Mutating a minibinder against a Brevundimonas nuclease

The target is a nuclease from Brevundimonas, or possibly one domain of it.

Target sequence: MRFAALVAGAAAAAFATAHSWPLDDELSRLVPTLEKMLSHREAPAPADRFLCDVAYVNDGDTLRCKDGTRVRLHAVAAREADETCSPGHPCPAASAASATAELRRLAADRTISCEQIGQSYNRVTAICWTPTQVEINCAMIRSGTTVVWTKFDRQRPLCRT

The starting design is a helical minibinder of 81 residues.

Starting sequence: QQPFDIRFKSAEEYIAFRQLPPEEFRRRMREFERRAAEFARQNGYKPGSRKGIRAYLQQQPGYTEDDFDDVMELYDYFYNQ

Co-folded model of the target and the binder:
């Protein structure tokens, strides 16, 4: 994030560099020592993270927090509830029902941690993690119930392992 | 005569509606349902259908798909919770 301090033009390159490290399993195997933390000098997490106590899973890419916040999963595309796809949107082969069920399995009744990517009207676009640090957006893609929305994935990549 | 409008401009407004006393929540949902169904009959939609409800909401100024999503979520609480 600090490398992408310039929000306008250099974000992708700095992002790619910052995201080359393995995250899921490597974090659990990494026992960070004080020396590693000091040699990095820091690398504070993004300031836009928040906790979401999940109250409702709307579909395979949208959920609602108990405080009323609506969260749209960044770069994840699921079928609409009527099993259709909007024109120009990525269209997964998997059913809307299967995507909804998978997101419920990952997130329902849990407190998840979300990094805000953007905001539009009454919703936040985010990347979210389970309490055990599973990246939900990536898990949805890897489940085969949703597809990556490549345009947005280029802006902030998912599944960096 | 104020139209029975189920629309929210913030997370706080949505939560306040969800936290109405049960009798008032049901009254607001039934009133909306009646109005949407009447619109559906007058305009060739099946009453209670998703298409009819969307069309009803679309005639209101400032409509966005967030309005439809909010109403569908509230319907789920009303009928299927």
């Amino acid at each position: 994030m600090r490398f992408a301090a310039l929000v306008a033009g250099a974000a992708a390159a700095a992002f790619a560099t910052a995201h080359s490290w393995p995250l899921d399993d490597e974090l659990s195997r990494l026992v960070p020592t004080l020396e590693k933390m000091l040699s990095h000098r820091e690398a504070p997490a993004p300031a836009d993270r928040f906790l979401c106590d999940v109250a409702y899973v709307n579909d395979g890419d949208t959920l609602r927090c108990k405080d009323g916040t609506r969260v749209r999963l960044h770069a994840v595309a699921a079928r609409e509830a009527d099993e259709t796809c909007s024109p120009g949107h990525p269209c997964p082969a998997a059913s809307a029902a299967s995507a909804t069920a998978e997101l419920r399995r990952l997130a329902a009744d849990r407190t998840i941690s979300c990094e805000q990517i953007g905001q539009s009207y009454n919703r936040v676009t985010a990347i979210c993690w389970t309490p055990t640090q599973v990246e939900i957006n990536c898990a949805m893609i890897r489940s085969g119930t949703t597809v990556v929305w490549t345009k947005f994935d280029r802006q902030r990549p998912l599944c960096r392992t | 005569q104020q139209p029975f409008d189920i629309r929210f401009k913030s997370a706080e407004e949505y939560i306040a509606f969800r936290q109405l006393p049960p009798e008032e929540f049901r009254r607001r949902m039934r009133e909306f349902e009646r109005r949407a169904a009447e619109f559906a009959r007058q305009n060739g939609y099946k009453p209670g259908s998703r298409k009819g409800i969307r069309a009803y909401l679309q005639q209101q100024p400032g409509y966005t798909e967030d309005d439809f999503d909010d109403v569908m979520e509230l319907y789920d609480y009303f009928y299927n919770q």

The site on the target spans strands carrying Ala55, Tyr56, Asn58, Arg64, Gly68, Arg70 and Arg123, and loops carrying Lys66, Asp67, Asp82 and Asn122. The binder faces it mainly with helices 1 and 4. All structures and outcomes here are computed, so each verdict reflects a predicted interface rather than a measured affinity. Every step makes two mutations in the binder and is compared with the parent, the best design so far.

Step 1. Phenylalanine 8 goes to serine and glutamine 81 to leucine, both outside the helices. Phe8 only grazes target Asn122, and Gln81 has no lasting contact. The pair is predicted to be damaging, and the parent stays. The variant cannot be placed reliably on the target, a result that such sparse contacts do not explain.

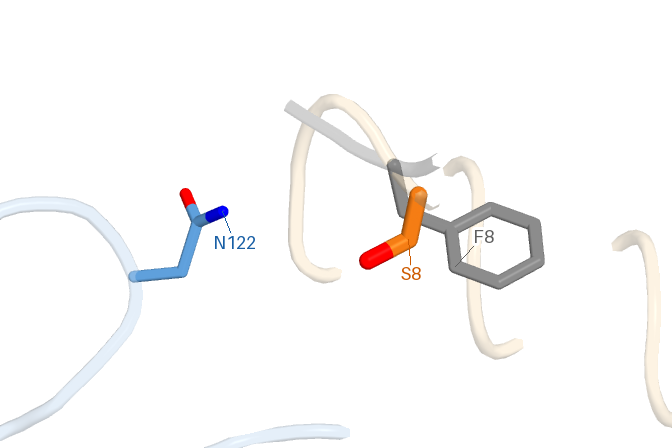
Phenylalanine 8 to serine, overlaid on the parent's pose near target Asn122, with the old side chain gray, the new one orange and target residues blue. Here and below, any dashes link polar atoms that lie close in one sampled model; the description keeps to bonds found in a majority of the models.

Step 2. Tyrosine 14 becomes phenylalanine and glutamate 73 becomes aspartate. Tyr14, in helix 1, lies against target Arg64. Glu73, in helix 4, packs against target Tyr56 and Arg64, forms a salt bridge with that arginine and hydrogen bonds to Asn58. These mutations are predicted to be deleterious and are dropped. No dependable pose emerges. Removing a hydroxyl and shortening an acid are small changes, but both may disturb the hold on Arg64.

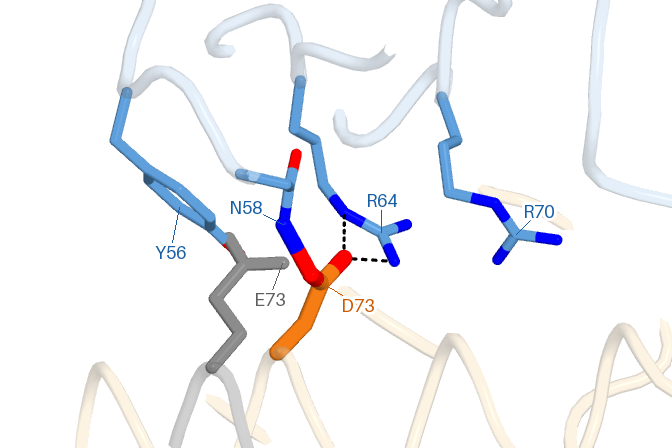
Glutamate 73 to aspartate, with target Tyr56, Asn58, Arg64 and Arg70.

Step 3. Isoleucine 15, which rests on target Asp67 and Gly68 from helix 1, changes to glycine. Glutamate 73, a partner of target Arg64, changes to lysine. The result is predicted to be severely damaging, with no clear placement, and the parent stands. Lysine would put positive charge beside an arginine, while glycine removes packing and tends to loosen a helix.

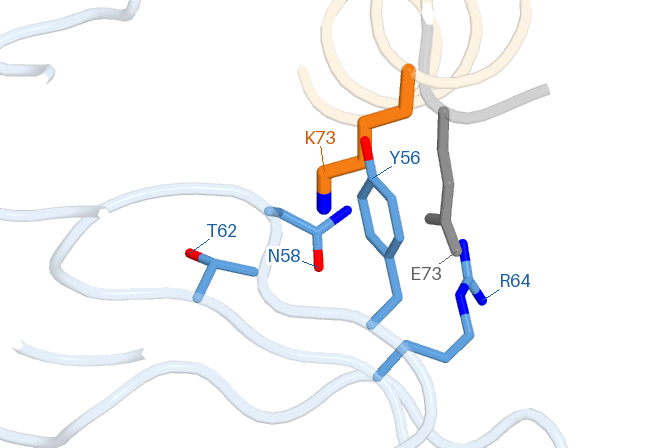
Glutamate 73 to lysine, overlaid on the parent's pose by target Tyr56, Asn58 and Arg64.

Step 4. The same contacts are at stake with isoleucine 15 to alanine and glutamate 73 to alanine. This combination is predicted to be strongly deleterious and is discarded. Its binding mode is unresolved. Alanine suits helices and adds no repulsion, so the loss of side-chain contacts may be enough to explain the result.

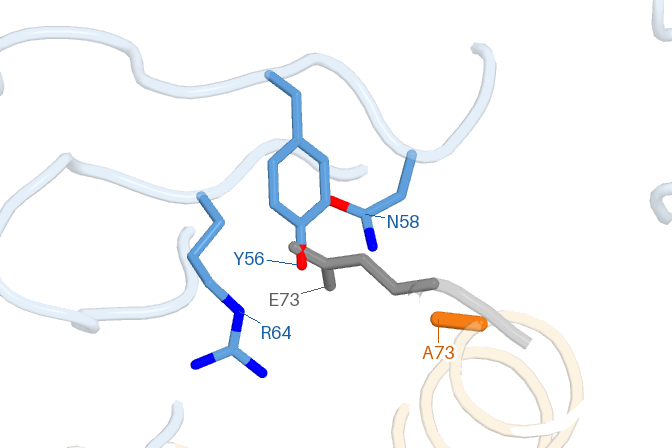
Glutamate 73 to alanine, facing target Tyr56, Asn58 and Arg64.

Step 5. In helix 4, aspartate 66 goes to serine and tyrosine 77 to methionine. Asp66 holds target Arg70 through packing, a salt bridge and a backbone hydrogen bond, while Tyr77 has no consistent partner. The change is predicted to be highly damaging, so the parent remains. The pose is uncertain. Uncharged serine cannot keep the salt bridge, although methionine may share the blame.

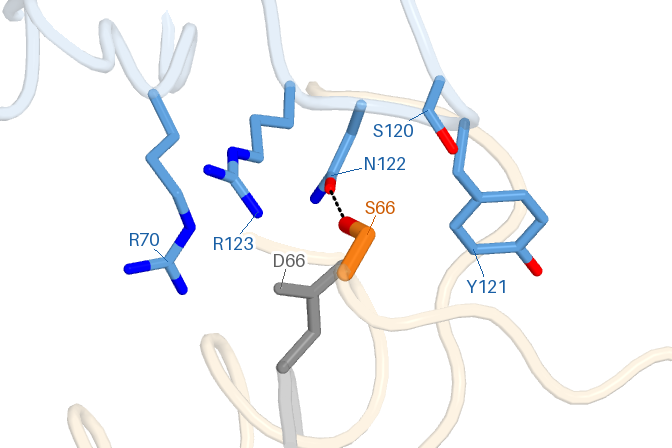
Aspartate 66 to serine, near target Arg70, Asn122 and Arg123.

Step 6. Arginine 50 and aspartate 76 each change to histidine. Arg50, in helix 3, brushes target Ala81, and Asp76, in helix 4, packs against and hydrogen bonds to target Tyr56. The pair is predicted to be beneficial and becomes the parent. His50 makes no persistent contact, and His76 keeps the packing without the hydrogen bond. An imidazole ring may suit the tyrosine better than a carboxylate does, but neither mutation is tested alone. In this new parent, binder Tyr77 hydrogen bonds to the backbone of target Ala55.

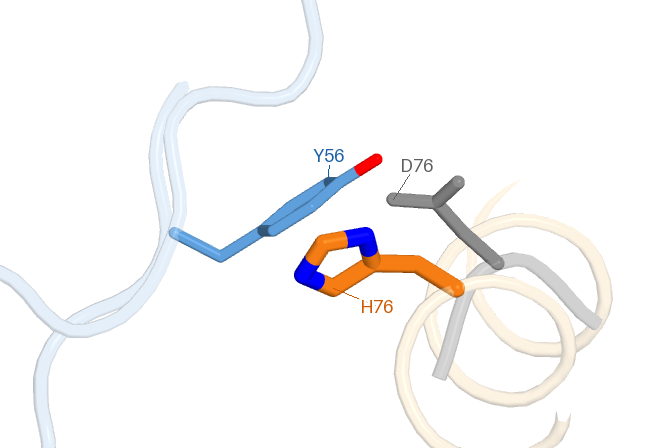
Aspartate 76 to histidine, beside target Tyr56.

Step 7. Arginine 7, a loop residue with no regular target contact, becomes tyrosine. Glutamate 73, still touching target Tyr56, Asn58 and Arg64, becomes aspartate. Together they are predicted to be very deleterious, and neither is kept. No convincing complex forms in the model. Aspartate has the same charge as glutamate but one methylene less, which suggests that reach matters.

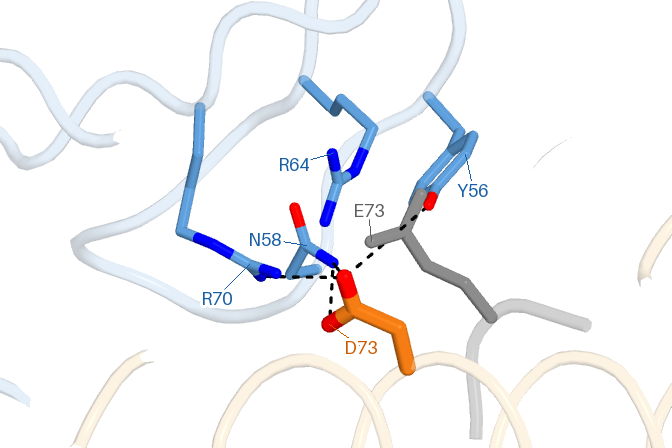
Glutamate 73 to aspartate, among target Tyr56, Asn58, Arg64 and Arg70.

Step 8. Alanine 11 changes to tyrosine and glutamate 73 to tryptophan. Ala11 sits in helix 1 against target Gly68, and Glu73 pairs with target Arg64. The mutations are predicted to be severely damaging and are set aside. The binder finds no settled position. Tyrosine may crowd the close approach to the glycine, and tryptophan replaces the charge with bulk.

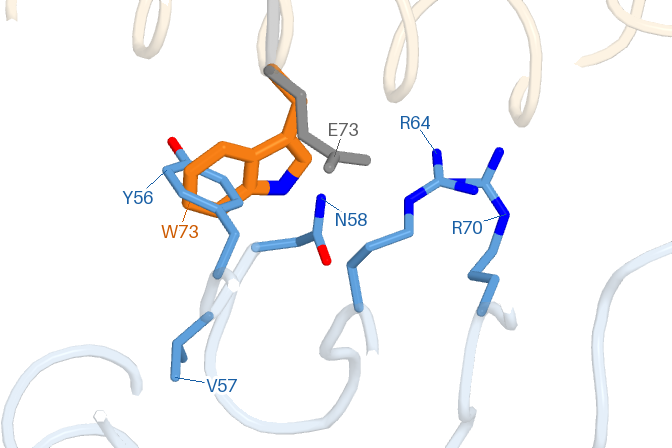
Glutamate 73 to tryptophan, superposed on the parent's pose near target Tyr56, Asn58 and Arg64.

Step 9. Aspartate 70 goes to histidine and tyrosine 77 to valine. Binder Asp70, in helix 4, forms salt bridges with target Arg64 and Arg70, while Tyr77 bonds to the target's Ala55 backbone. The outcome is predicted to be strongly deleterious, leaving the parent in place. The pose cannot be trusted. Histidine lacks the negative charge and valine the hydroxyl, so either loss could be responsible.

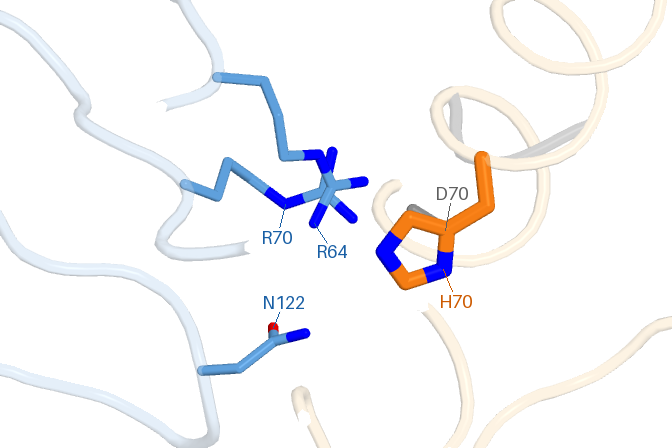
Aspartate 70 to histidine, overlaid on the parent's pose by target Arg64, Arg70 and Asn122.

Step 10. Tyrosine 14, lying against target Arg64, becomes glutamine, and tyrosine 77, bonded to target Ala55, becomes phenylalanine. This pair is predicted to be highly damaging and is not retained. Placement is again ambiguous. Glutamine offers the arginine no flat aromatic face, and phenylalanine cannot donate the hydrogen bond. Both losses plausibly contribute.

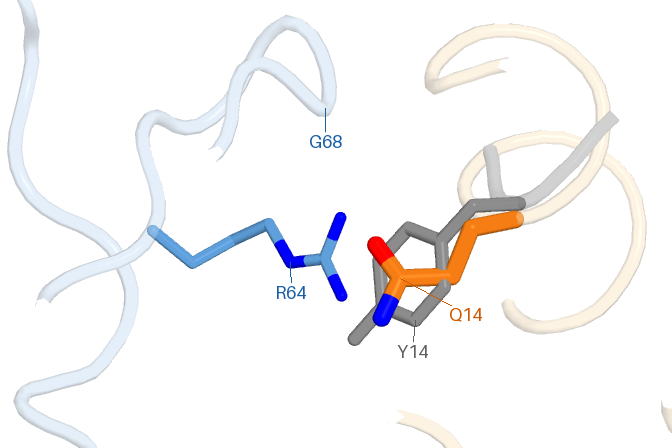
Tyrosine 14 to glutamine, superposed on the parent's pose near target Arg64 and Gly68.

Step 11. Phenylalanine 8 changes to methionine and isoleucine 15 to valine. Phe8 has no stable contact in this parent, and Ile15 packs against target Asp67 and Gly68. The change is predicted to be strongly advantageous, and both mutations carry forward. The binder shifts: Met8 just reaches target Arg64, Val15 rests on Asp67 alone, and binder Tyr14 gains packing against Gly68. Binder Glu73 loses its hydrogen bond to target Asn58. The smaller valine may let helix 1 settle more snugly, though the credit cannot be separated from methionine's.

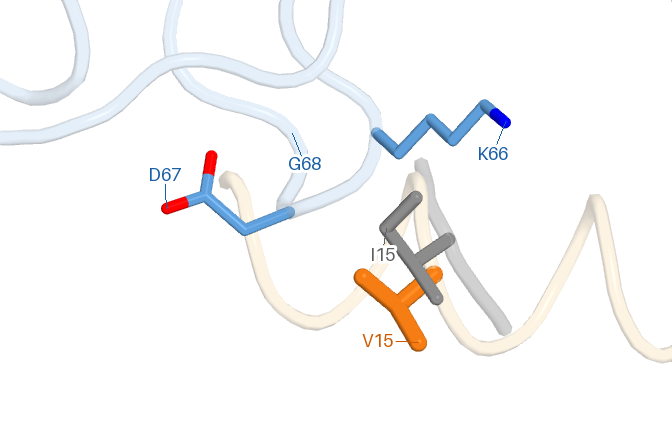
Isoleucine 15 to valine, with the old binder laid onto the new pose by target Lys66, Asp67 and Gly68.

Step 12. Serine 10, a loop residue skimming target Asn122, goes to asparagine. Glutamate 73, which packs against target Tyr56 and Arg64 and keeps its salt bridge, goes to aspartate. The pair is predicted to be severely deleterious and is dropped. No reliable pose remains, suggesting that the shifted binder still needs the longer acid.

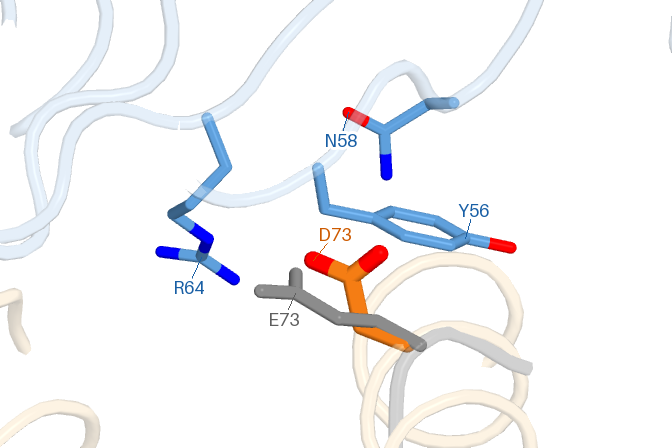
Glutamate 73 to aspartate, overlaid on the parent's pose near target Tyr56, Asn58 and Arg64.

Step 13. Glutamate 73 becomes arginine and tyrosine 77 becomes leucine, altering the partners of target Tyr56, Arg64 and Ala55. These mutations are predicted to be very damaging, and the parent is unchanged. The model cannot position the variant with confidence. The new arginine probably repels Arg64, and leucine's side chain cannot hydrogen bond.

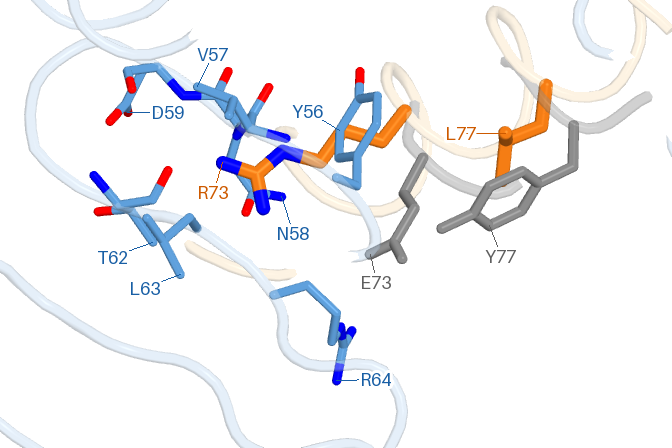
Glutamate 73 to arginine and tyrosine 77 to leucine, superposed on the parent's pose by target Tyr56, Asn58 and Arg64.

Step 14. Leucine 20, in a loop with no sustained target contact, changes to asparagine. Glutamate 73, against target Tyr56 and Arg64, changes to aspartate. The variant is predicted to be strongly deleterious and is discarded. Its pose is undefined. The recurring aspartate is the likelier cause, although losing leucine could affect the binder's own fold.

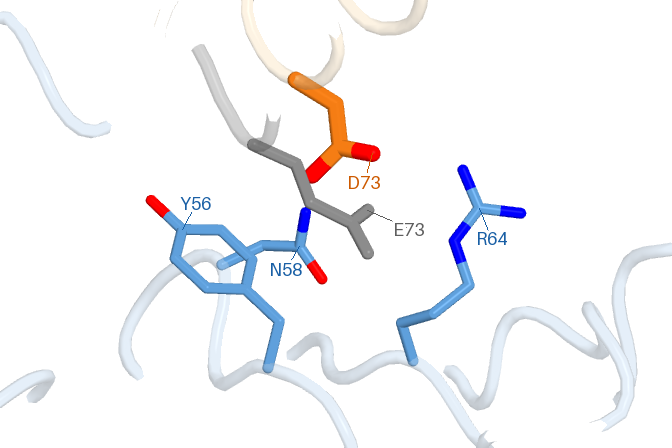
Glutamate 73 to aspartate, laid onto the parent's pose beside target Tyr56, Asn58 and Arg64.

Step 15. Glutamate 73 goes to aspartate, with the same contacts at stake, and tyrosine 79 goes to phenylalanine. Tyr79 lies in helix 4 without a steady partner on the target. The combination is predicted to be highly damaging, so the parent stays. No credible pose is found. With so mild a companion mutation, suspicion falls mainly on the shortened acid.

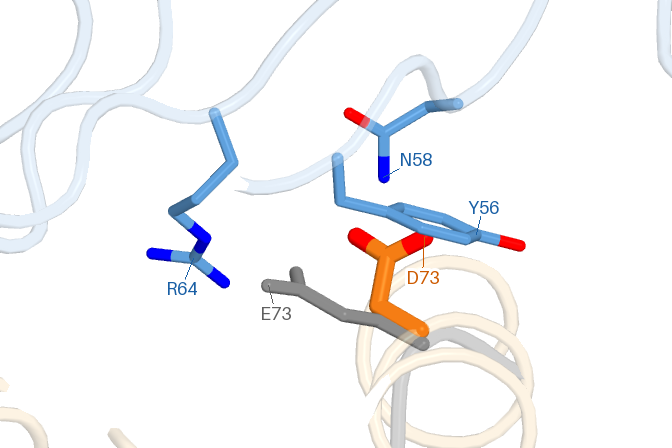
Glutamate 73 to aspartate, superposed on the parent's pose facing target Tyr56, Asn58 and Arg64.

Step 16. Aspartate 66 becomes glutamate and glutamine 81 becomes arginine. Asp66 now packs against target Arg70 and forms salt bridges with it and Arg123, while Gln81 remains unengaged. The pair is predicted to be severely deleterious and is not kept. Glu66 retains the packing but loses both salt bridges, and Arg81 finds no lasting partner. Binder Glu73 regains its bond to target Asn58, evidently without compensating. The extra methylene at position 66 probably carries the carboxylate out of register with the arginines.

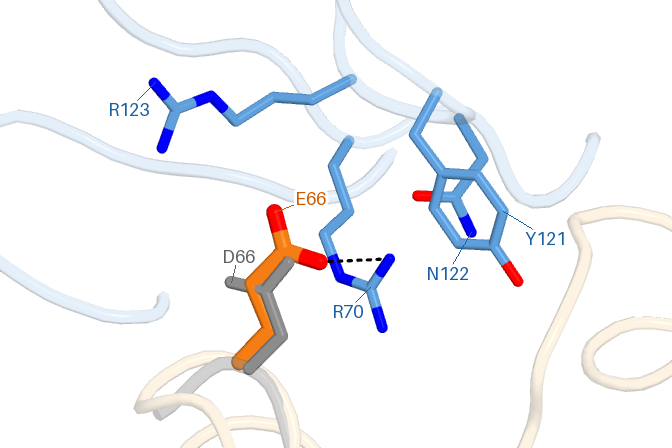
Aspartate 66 to glutamate, with target Arg70, Tyr121, Asn122 and Arg123.

Step 17. Valine 15, resting on target Asp67, changes to arginine. Glutamate 73, against target Tyr56 and Arg64, changes to aspartate. The result is predicted to be strongly damaging, and the parent stands. The pose shifts, with Arg15 packing against Asp67 and hydrogen bonding to its backbone. Binder Tyr14 gains packing on target Lys66, binder Met72 on target Tyr56, and binder Asp66 bonds to target Asn122. Asp73 keeps Tyr56 but loses Arg64 altogether, a loss that may outweigh all these additions.

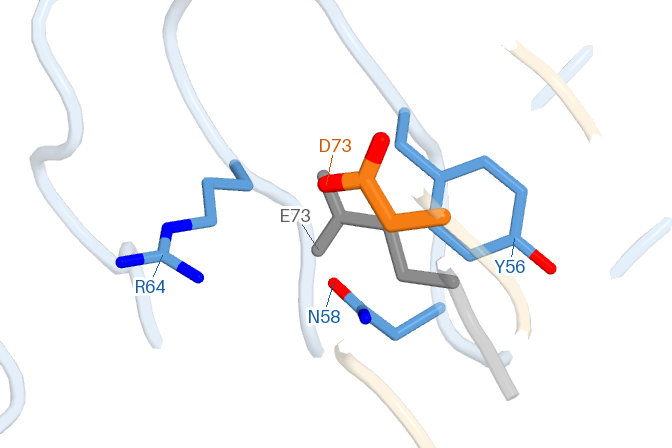
Glutamate 73 to aspartate, alongside target Tyr56, Asn58 and Arg64.

The best design comes from step 11. It carries phenylalanine 8 to methionine, isoleucine 15 to valine, arginine 50 to histidine and aspartate 76 to histidine. Its interface is confidently modelled and predicted to be far better than the starting one.

Final sequence: QQPFDIRMKSAEEYVAFRQLPPEEFRRRMREFERRAAEFARQNGYKPGSHKGIRAYLQQQPGYTEDDFDDVMELYHYFYNQ

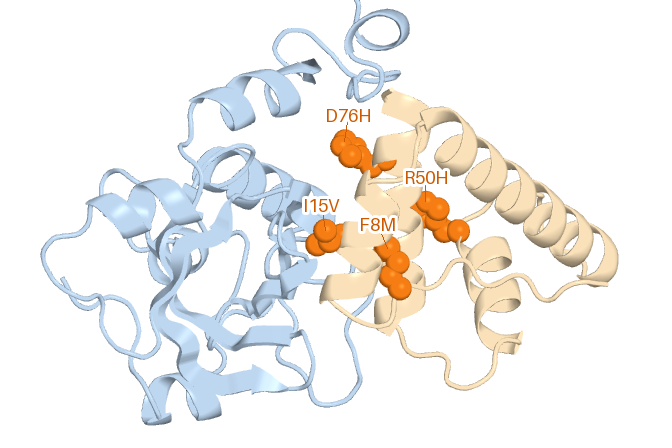
The final complex, with the target pale blue, the binder pale orange and side chains that differ from the start as orange spheres.

For this target, the predictions favor acids of the right length along helix 4 of the binder: Asp66 for target Arg70 and Arg123, Asp70 for Arg64 and Arg70, and Glu73 for Arg64. Every variant that replaces one of them fares worse, even when the charge is kept, although each also carries a second mutation. The hydrogen bond from Glu73 to target Asn58 appears dispensable.

Around these acids, the favored binder places the His76 ring against target Tyr56, the Tyr77 hydroxyl at the Ala55 backbone, and Arg54 in a salt bridge with Asp82. Helix 1 offers a small Ala11 against target Gly68, an aromatic Tyr14 against Arg64 and Gly68, and a compact Val15 against Asp67. The predictions argue against neutralizing, reversing or resizing the acids, and more tentatively against adding bulk at position 11 or replacing Tyr14 or Tyr77.